# Redesigning a minibinder against a Vibrio effector binding domain

The target was the effector binding domain of a Vibrio transcription activator: MEPDIIHLPVMKFAGCREALDLHSGNLSEVQQAWYRFFHLDSGLLKHKVRNNQFWGVTSEIDSIPHTYMAGCQVAEYDLNLSTHGIETFETRAQQFARFEHRGHVDNMGETICQAFEWLKQSDFELEDTYILEMYDERCDSDYQESYVVELYFPVQHTNRG

The starting binder had 63 residues: MSDEQYEEVERQWRELREKLREQAERLGADLDDLDGPESKRARFILIAGALFVAAYILIRAAA

This is the structural model for those sequences.
Amino acid sequence: MEPDIIHLPVMKFAGCREALDLHSGNLSEVQQAWYRFFHLDSGLLKHKVRNNQFWGVTSEIDSIPHTYMAGCQVAEYDLNLSTHGIETFETRAQQFARFEHRGHVDNMGETICQAFEWLKQSDFELEDTYILEMYDERCDSDYQESYVVELYFPVQHTNRG
Amino acid sequence: MSDEQYEEVERQWRELREKLREQAERLGADLDDLDGPESKRARFILIAGALFVAAYILIRAAA
């Protein structure tokens, strides 16, 4: 599997953030983040970049996943987001290795393994900051082989290794 | 990865996957009660997002 190497400008996100509890091992907080996000009043986010896209953000501290945000990309932030439990996140203008998971979600681990293997053999290295997931209408299918999830791995070129 | 590490990762993955699927079904039932036209996509995201994070954490720890 080969990614697309793309340069993206600053991306702004708004959504519901939960702390990850790695010791519990159940990760229900990721599902709670999405549950909260889907229950938000539709009028609270007026500046969505695309209405059919949803984004997951796994953020790291010292290479350890720390928080998860379930949300969407926005062109600008609405007022009073914090009073509704909506938090914000921004990437830097940077490169990503964009991988696609295709097919059944039970195979997500295989996709992630392939992504790390590709990076290990490449001239790029993963930045220990965050990983993005993008979901759109390609996730509405009744057929498992048609599912597509975009995975965005922030990378920098290793000049010397 | 050793054969032992692979077998352990695979077992952990199966157990976590089943737990997350059960949680997604409970939460998805509540989403069906909401008048959202995209409940099928939301139900997919509930399981897919959790599976991605679970797999990423396991694979990153082994890397």
């Amino acid at each position: 599997m080969e990614p697309d190497i793309i340069h993206l400008p600053v991306m702004k996100f708004a959504g519901c953030r939960e702390a990850l509890d790695l010791h519990s091992g159940n990760l229900s907080e990721v599902q709670q983040a999405w549950y909260r996000f889907f229950h938000l009043d539709s009028g609270l986010l007026k500046h969505k970049v695309r209405n059919n896209q949803f984004w997951g953000v796994t953020s790291e501290i010292d290479s350890i996943p720390h928080t998860y945000m379930a949300g969407c990309q926005v062109a600008e932030y609405d007022l009073n987001l914090s009073t509704h439990g909506i938090e914000t996140f921004e990437t830097r203008a940077q490169q990503f290795a964009r991988f696609e998971h295709r097919g059944h979600v039970d195979n997500m681990g295989e996709t992630i393994c392939q992504a790390f293997e590709w990076l290990k053999q490449s001239d790029f290295e993963l930045e220990d900051t965050y990983i993005l997931e993008m979901y759109d209408e390609r996730c509405d299918s009744d057929y498992q082989e048609s599912y597509v999830v975009e995975l965005y791995f922030p990378v920098q070129h290793t000049n010397r290794g | 990865m050793s054969d032992e590490q692979y077998e352990e990762v695979e077992r952990q993955w199966r157990e976590l996957r089943e737990k997350l699927r059960e949680q997604a079904e409970r939460l998805g039932a509540d989403l069906d009660d909401l008048d959202g036209p995209e409940s099928k996509r939301a139900r997919f995201i509930l399981i897919a997002g959790a599976l991605f994070v679970a797999a990423y954490i396991l694979i990153r720890a082994a890397a």

The target site combined a hydrophobic surface (W34, F38, F54, I112, F116, Y135) with acidic residues (E60, D106, D128, D140, D142). The binder's second helix supplied most contacts, supported by its first. All structures and binding effects here were computational predictions, not measurements.

Each trial mutated the current lead, initially the starting binder.

## Trial 1

The mutations were R to E at position 21, F to W at 44 and R to A at 60. The arginines had formed salt bridges, R21 with target D106 and R60 with target E60 and D128, while F44 sat among target V105, Y135, C139, Y147 and V149. Our model estimated that the combination diminished binding. Tryptophan kept the same neighbours, so the loss of those bridges seemed the likelier cause.

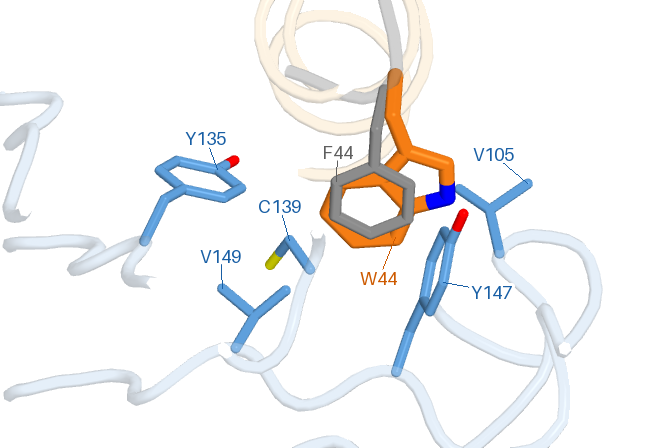
F to W at position 44 near target Y135 and Y147, with the old side chain gray, the new orange and target residues blue. Each close-up shows one of several predicted models, with close polar atoms joined by dashes; the text counts only contacts that most of the models share.

## Trial 2

I to R at position 59 replaced a side chain touching target G109, I112, C113 and F116. Predicted binding paralleled the current lead's. Arginine still reached target I112 and F116, its aliphatic stem perhaps standing in for isoleucine.

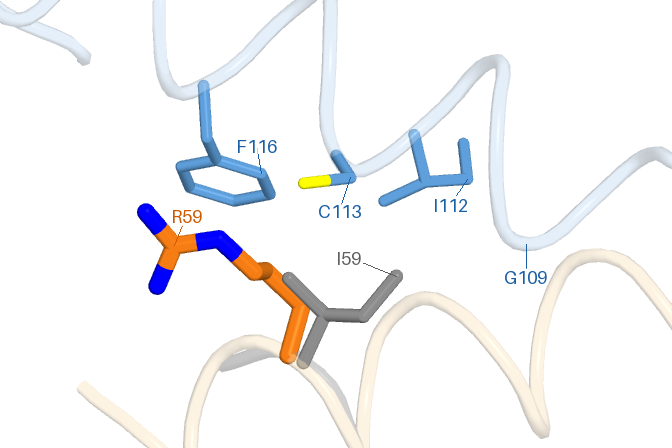
I to R at position 59, with target G109, I112, C113 and F116.

## Trial 3

This trial combined L to A at position 16, L to F at 34 and R to I at 41. L16 had touched target N26, loop residue L34 had no regular partner, and R41 bonded to target D140 and the N52 backbone. The modelled grip was looser than before. Isoleucine made neither bond, alanine only grazed target G25, and binder K40 lost its bridge to target D142. The missing charge pairs plausibly contributed.

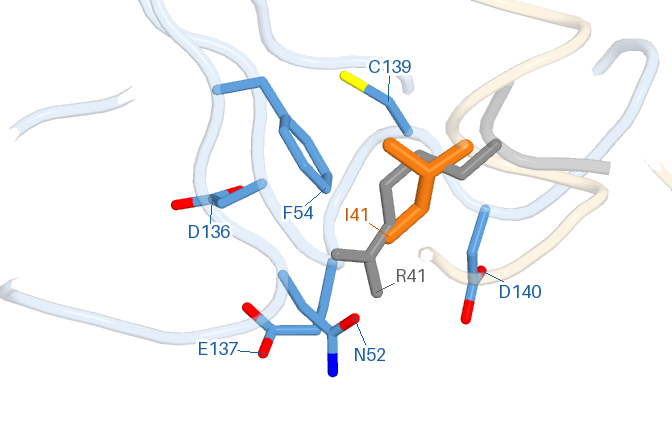
R to I at position 41, with target N52, F54 and D140.

## Trial 4

Q to H at position 23 changed a first-helix residue lying against target S28 and Q31. Our model estimated essentially unchanged binding. Histidine kept both contacts and added a hydrogen bond to target Q31, which may only have repaid the cost of displacing water.

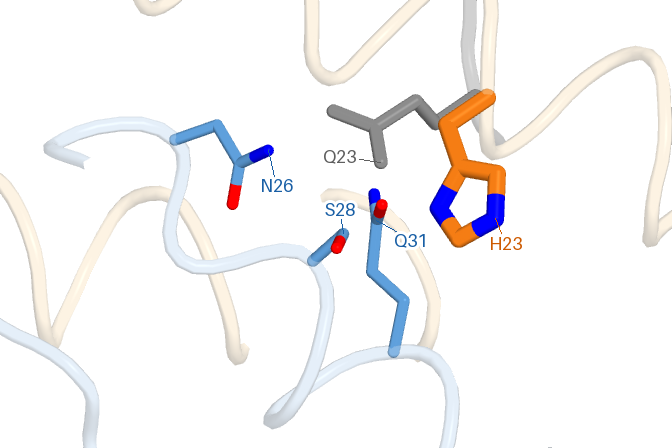
Q to H at position 23, with target N26, S28 and Q31.

## Trial 5

L to A at position 16, R to E at 21 and L to F at 34 altered the residues facing target N26 and D106, plus the loop. The variant was predicted to underperform the current lead. F34 reached target F38, but the N26 contact and position 21's bridge disappeared. Glutamate near the acidic D106 was probably unfavorable, though it was never tested alone.

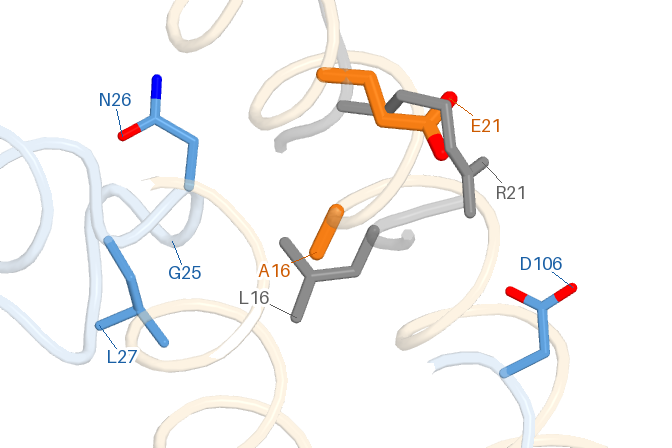
L to A at position 16 and R to E at 21, with target N26 and D106.

## Trial 6

Next came Q to W at position 23, F to I at 44 and R to L at 60. The originals had engaged target S28 and Q31, the Y135 pocket, and E60 and D128, respectively. The computed grip was far looser. I44 retained only target Y147, L60 traded salt bridges for contact with target P65, and W23 touched only target Q31. An underfilled pocket likely compounded the lost charge.

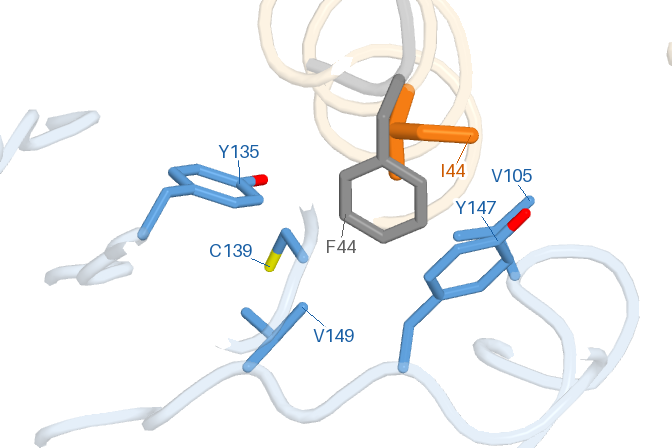
F to I at position 44, with target V105, Y135 and Y147.

## Trial 7

R to K at position 60 swapped the partner of target E60, S63 and D128. Our model estimated about the same binding. Lysine preserved both salt bridges and bonded to the target's S63 backbone, suggesting that either positive side chain could serve.

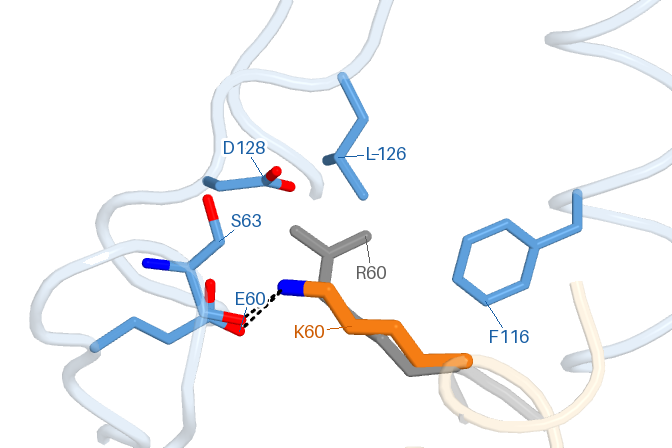
R to K at position 60, with target E60, S63 and D128.

## Trial 8

The mutations were L to A at position 16, L to Q at 20 and L to F at 34. The first two leucines had rested on target N26 and L27. Predicted binding fell below the current lead's. Both contacts vanished, as did binder D30's hydrogen bond to target Y35. F34 met target F38, apparently too little to offset the thinner first-helix packing.

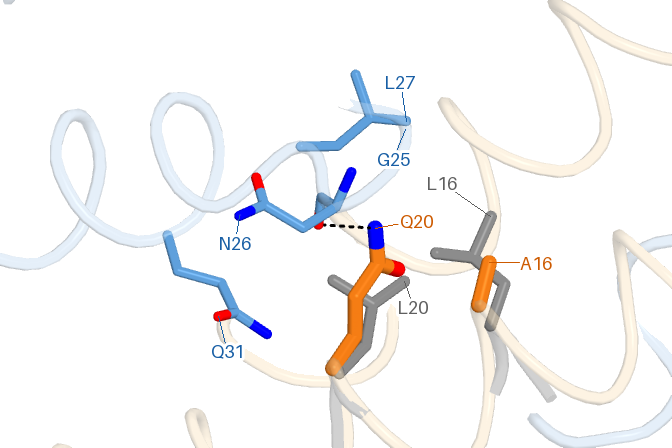
L to Q at position 20 and L to A at 16, with target N26, L27 and Q31.

## Trial 9

This trial made K to Q at position 19, K to R at 40 and A to Q at 42. K19 had brushed target G25, K40 paired with target D142, and A42 touched target F38. The expected grip was no tighter or looser. The bridge and F38 contact survived, and R40 added a bond to the target's D140 backbone without evident benefit.

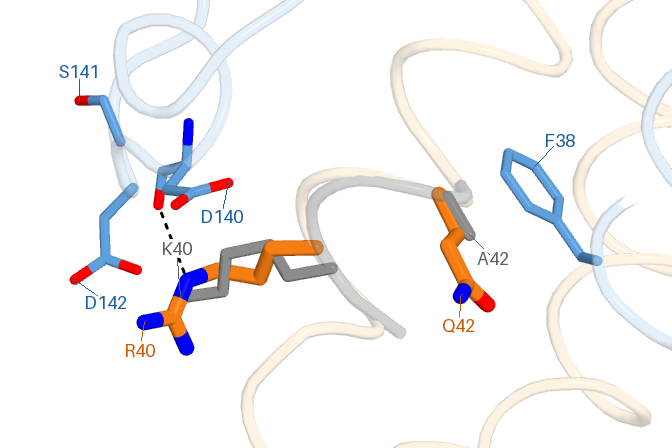
K to R at position 40 and A to Q at 42, with target F38, D140 and D142.

## Trial 10

I to V at position 59 shortened the residue facing target G109, I112, C113 and F116. Our model estimated no real change in binding. Valine gave up only G109, which also looked dispensable in trial 2.

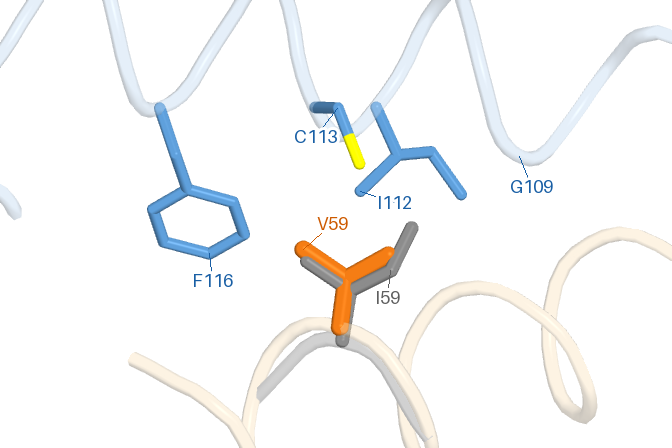
I to V at position 59, with target G109, I112, C113 and F116.

## Trial 11

L to Y at position 20, I to H at 45 and A to Y at 54 came together. Binder L20 and, faintly, A54 had touched target L27, while I45 nestled among target W34, F38, F54 and Y135. The variant was predicted to underperform the current lead by a wide margin. It could not be placed reliably, leaving no contacts to interpret. Burying polar histidine or crowding from the tyrosines were possible causes.

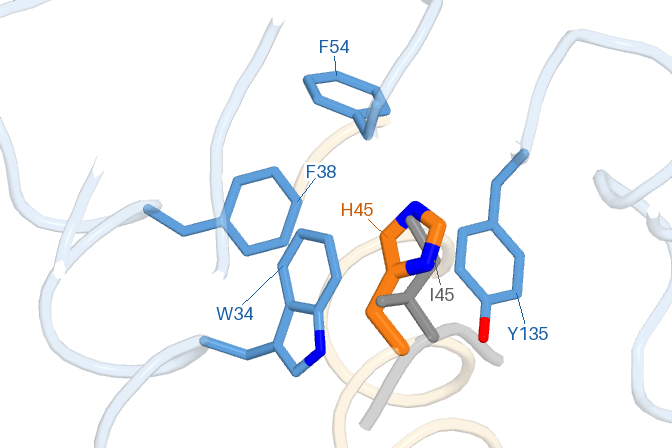
I to H at position 45, with target W34, F38, F54 and Y135.

## Trial 12

A to Y at position 48 enlarged a residue sitting against target Y135. The modelled grip loosened. Tyrosine contacted target V105 instead, and binder G49 lost its backbone hydrogen bond to target Y135. A small side chain probably let the helix approach closely.

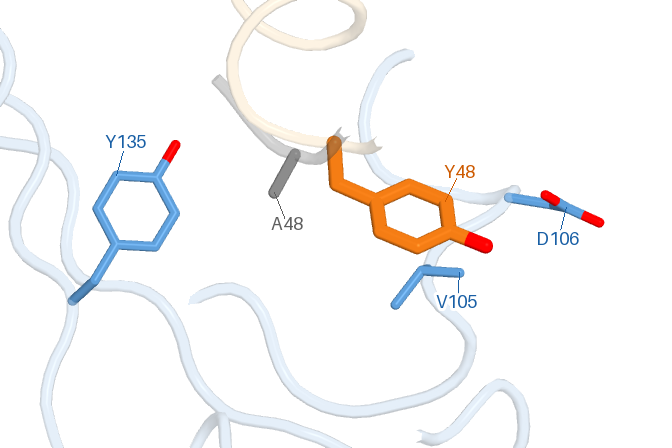
A to Y at position 48, with target V105, D106 and Y135.

## Trial 13

I to R at position 57 replaced a contact with target L22, L27 and P65. Our model estimated that binding held steady. Arginine kept only P65, but binder V53 picked up target L27, possibly compensating.

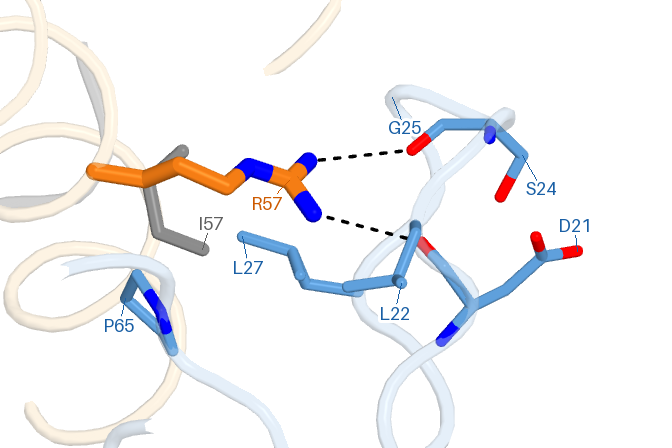
I to R at position 57, with target L22, L27 and P65.

## Trial 14

D to E at position 30, L to P at 31 and A to L at 42 changed residues that together covered target Y35, F38 and H39. Computed binding paralleled the current lead's. Positions 30 and 31 largely withdrew, while L42 spread across target W34, Y35 and F38 and binder D32 bonded to target H39. Gains and losses may have cancelled.

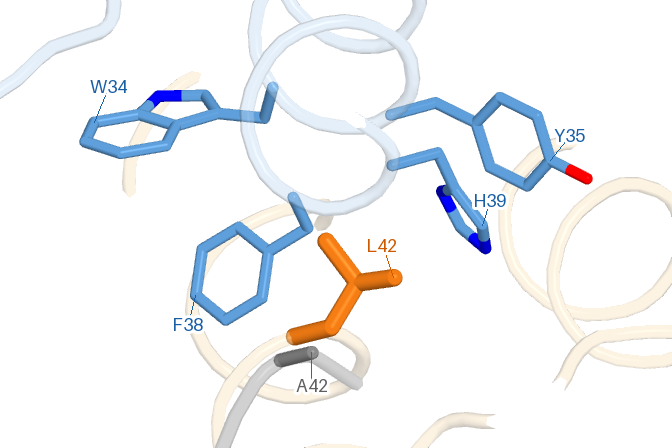
A to L at position 42, with target W34, Y35, F38 and H39.

## Trial 15

E to M at position 10 changed a first-helix residue with no consistent target contact. The predicted grip was tighter, and this variant became the current lead. Methionine lay against target G109 and E110, while binder Y6 reached target C113 and binder W13 reached target M108 and G109. Removing a negative charge near E110 and adding nonpolar surface likely helped the helix settle.

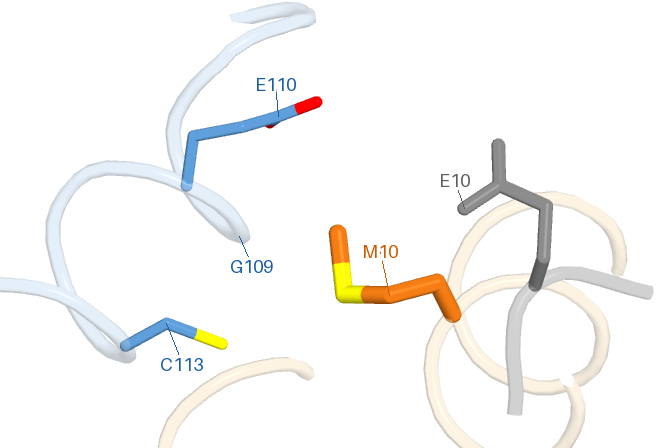
E to M at position 10, with target G109, E110 and C113.

## Trial 16

With M10 carried forward, K to R at position 40 revisited the partner of target D142. Our model estimated no appreciable effect on binding. As in trial 9, arginine kept the bridge and bonded to the target's D140 backbone, so lysine's charge apparently sufficed.

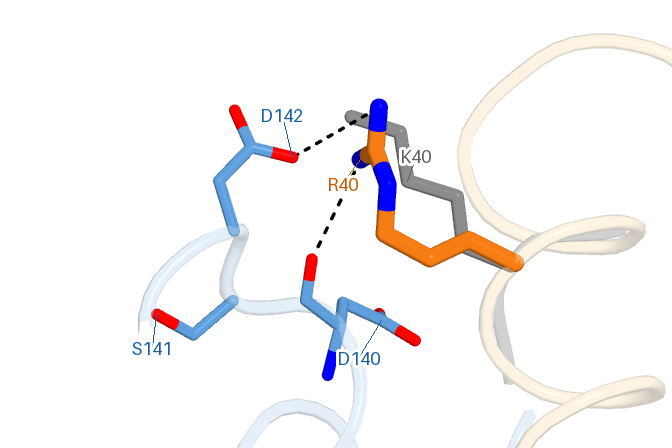
K to R at position 40, with target D140, S141 and D142.

## Trial 17

R to K at position 41 exchanged a residue bonded to target D140 and the backbones of N52 and D136. Predicted binding matched the current lead's. Lysine preserved those interactions, consistent with a preference for a long, positive hydrogen bond donor.

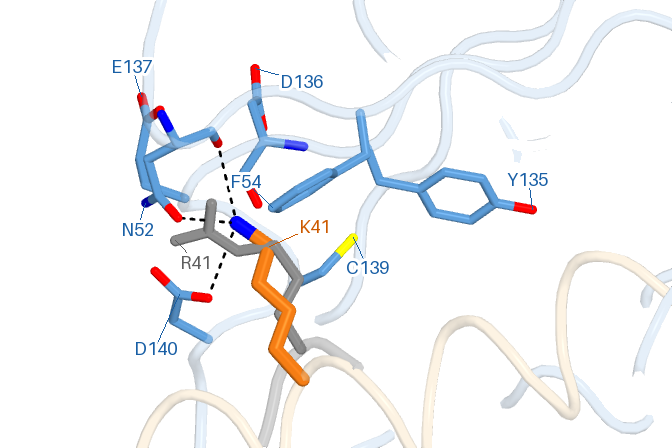
R to K at position 41, with target N52, D136 and D140.

## Trial 18

The mutations were L to F at position 27, P to R at 37 and F to N at 52. Binder L27 had touched target Q31 and Y35, P37 skimmed target D140, and F52 met target M108, I112, I131, E133 and L151. The variant was predicted to outperform the current lead and replaced it.

Binder N52 hydrogen bonded to target E133 and Y135, F27 added target Q32, and R37 stayed marginal. Satisfying polar groups in an otherwise greasy pocket may have helped, as may the broader ring at 27, but no mutation was isolated.

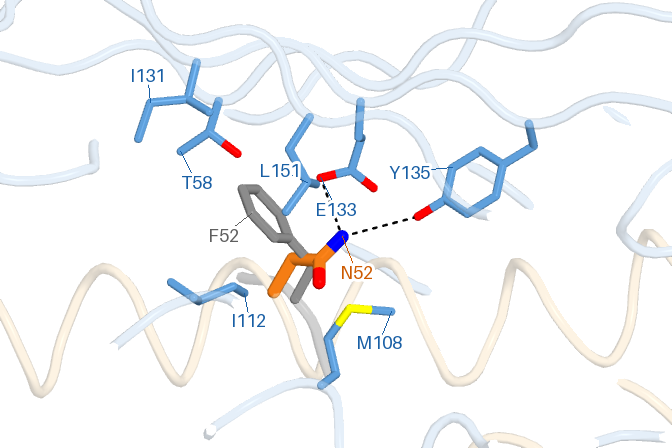
F to N at position 52, with target M108, I112, E133 and Y135.

## Trial 19

V to L at position 53 lengthened a side chain touching target L27, V30 and Y68. The computed grip was looser, so valine stayed. Leucine exchanged target V30 and Y68 for L20 and T58, and binder R17 lost its bridge to target D106. Compact valine probably fitted this spot better.

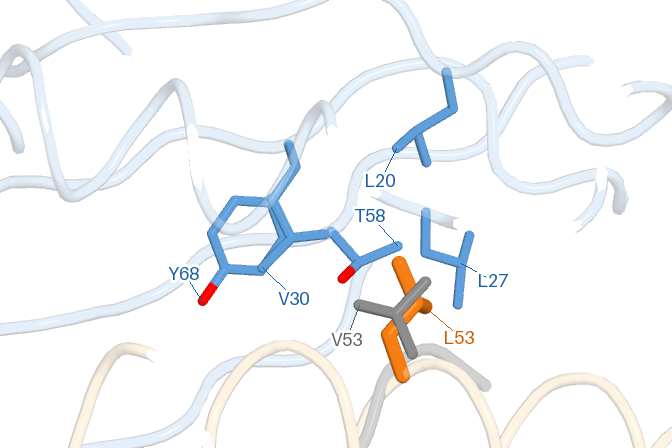
V to L at position 53, with target L20, L27, V30, T58 and Y68.

## What the predictions favored

The best design carried M10, F27, R37 and N52, and was predicted to bind far better than the start: MSDEQYEEVMRQWRELREKLREQAERFGADLDDLDGRESKRARFILIAGALNVAAYILIRAAA

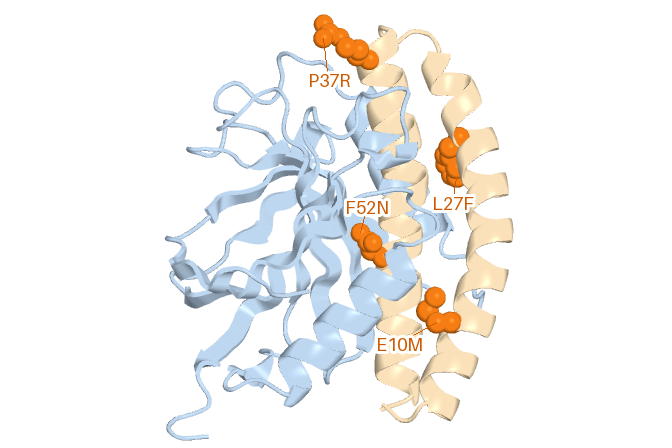
The final complex, with the target pale blue, the binder pale orange and mutated side chains as orange spheres.

The predictions favored a closely fitted second helix: a large aromatic at binder position 44, isoleucine at 45, small residues at 48 and 49 beside target Y135, and valine at 53. Extra bulk at 48 or 53 was disfavored on its own, whereas the evidence against a smaller 44 or polar 45 came only from combinations.

Around that core, they favored positive residues at binder positions 21, 40, 41 and 60, facing target acids. Lysine and arginine were interchangeable at the last three, and every combination removing the positive charge at 21, 41 or 60 fared worse. Positions 57 and 59 were more forgiving.

Predicted gains came from methionine at 10 and from F27, R37 and N52 as a set. Overall, the model preferred binders that extended first-helix packing, kept leucines at 16 and 20, and avoided crowding the core or leaving the target's acids unpaired.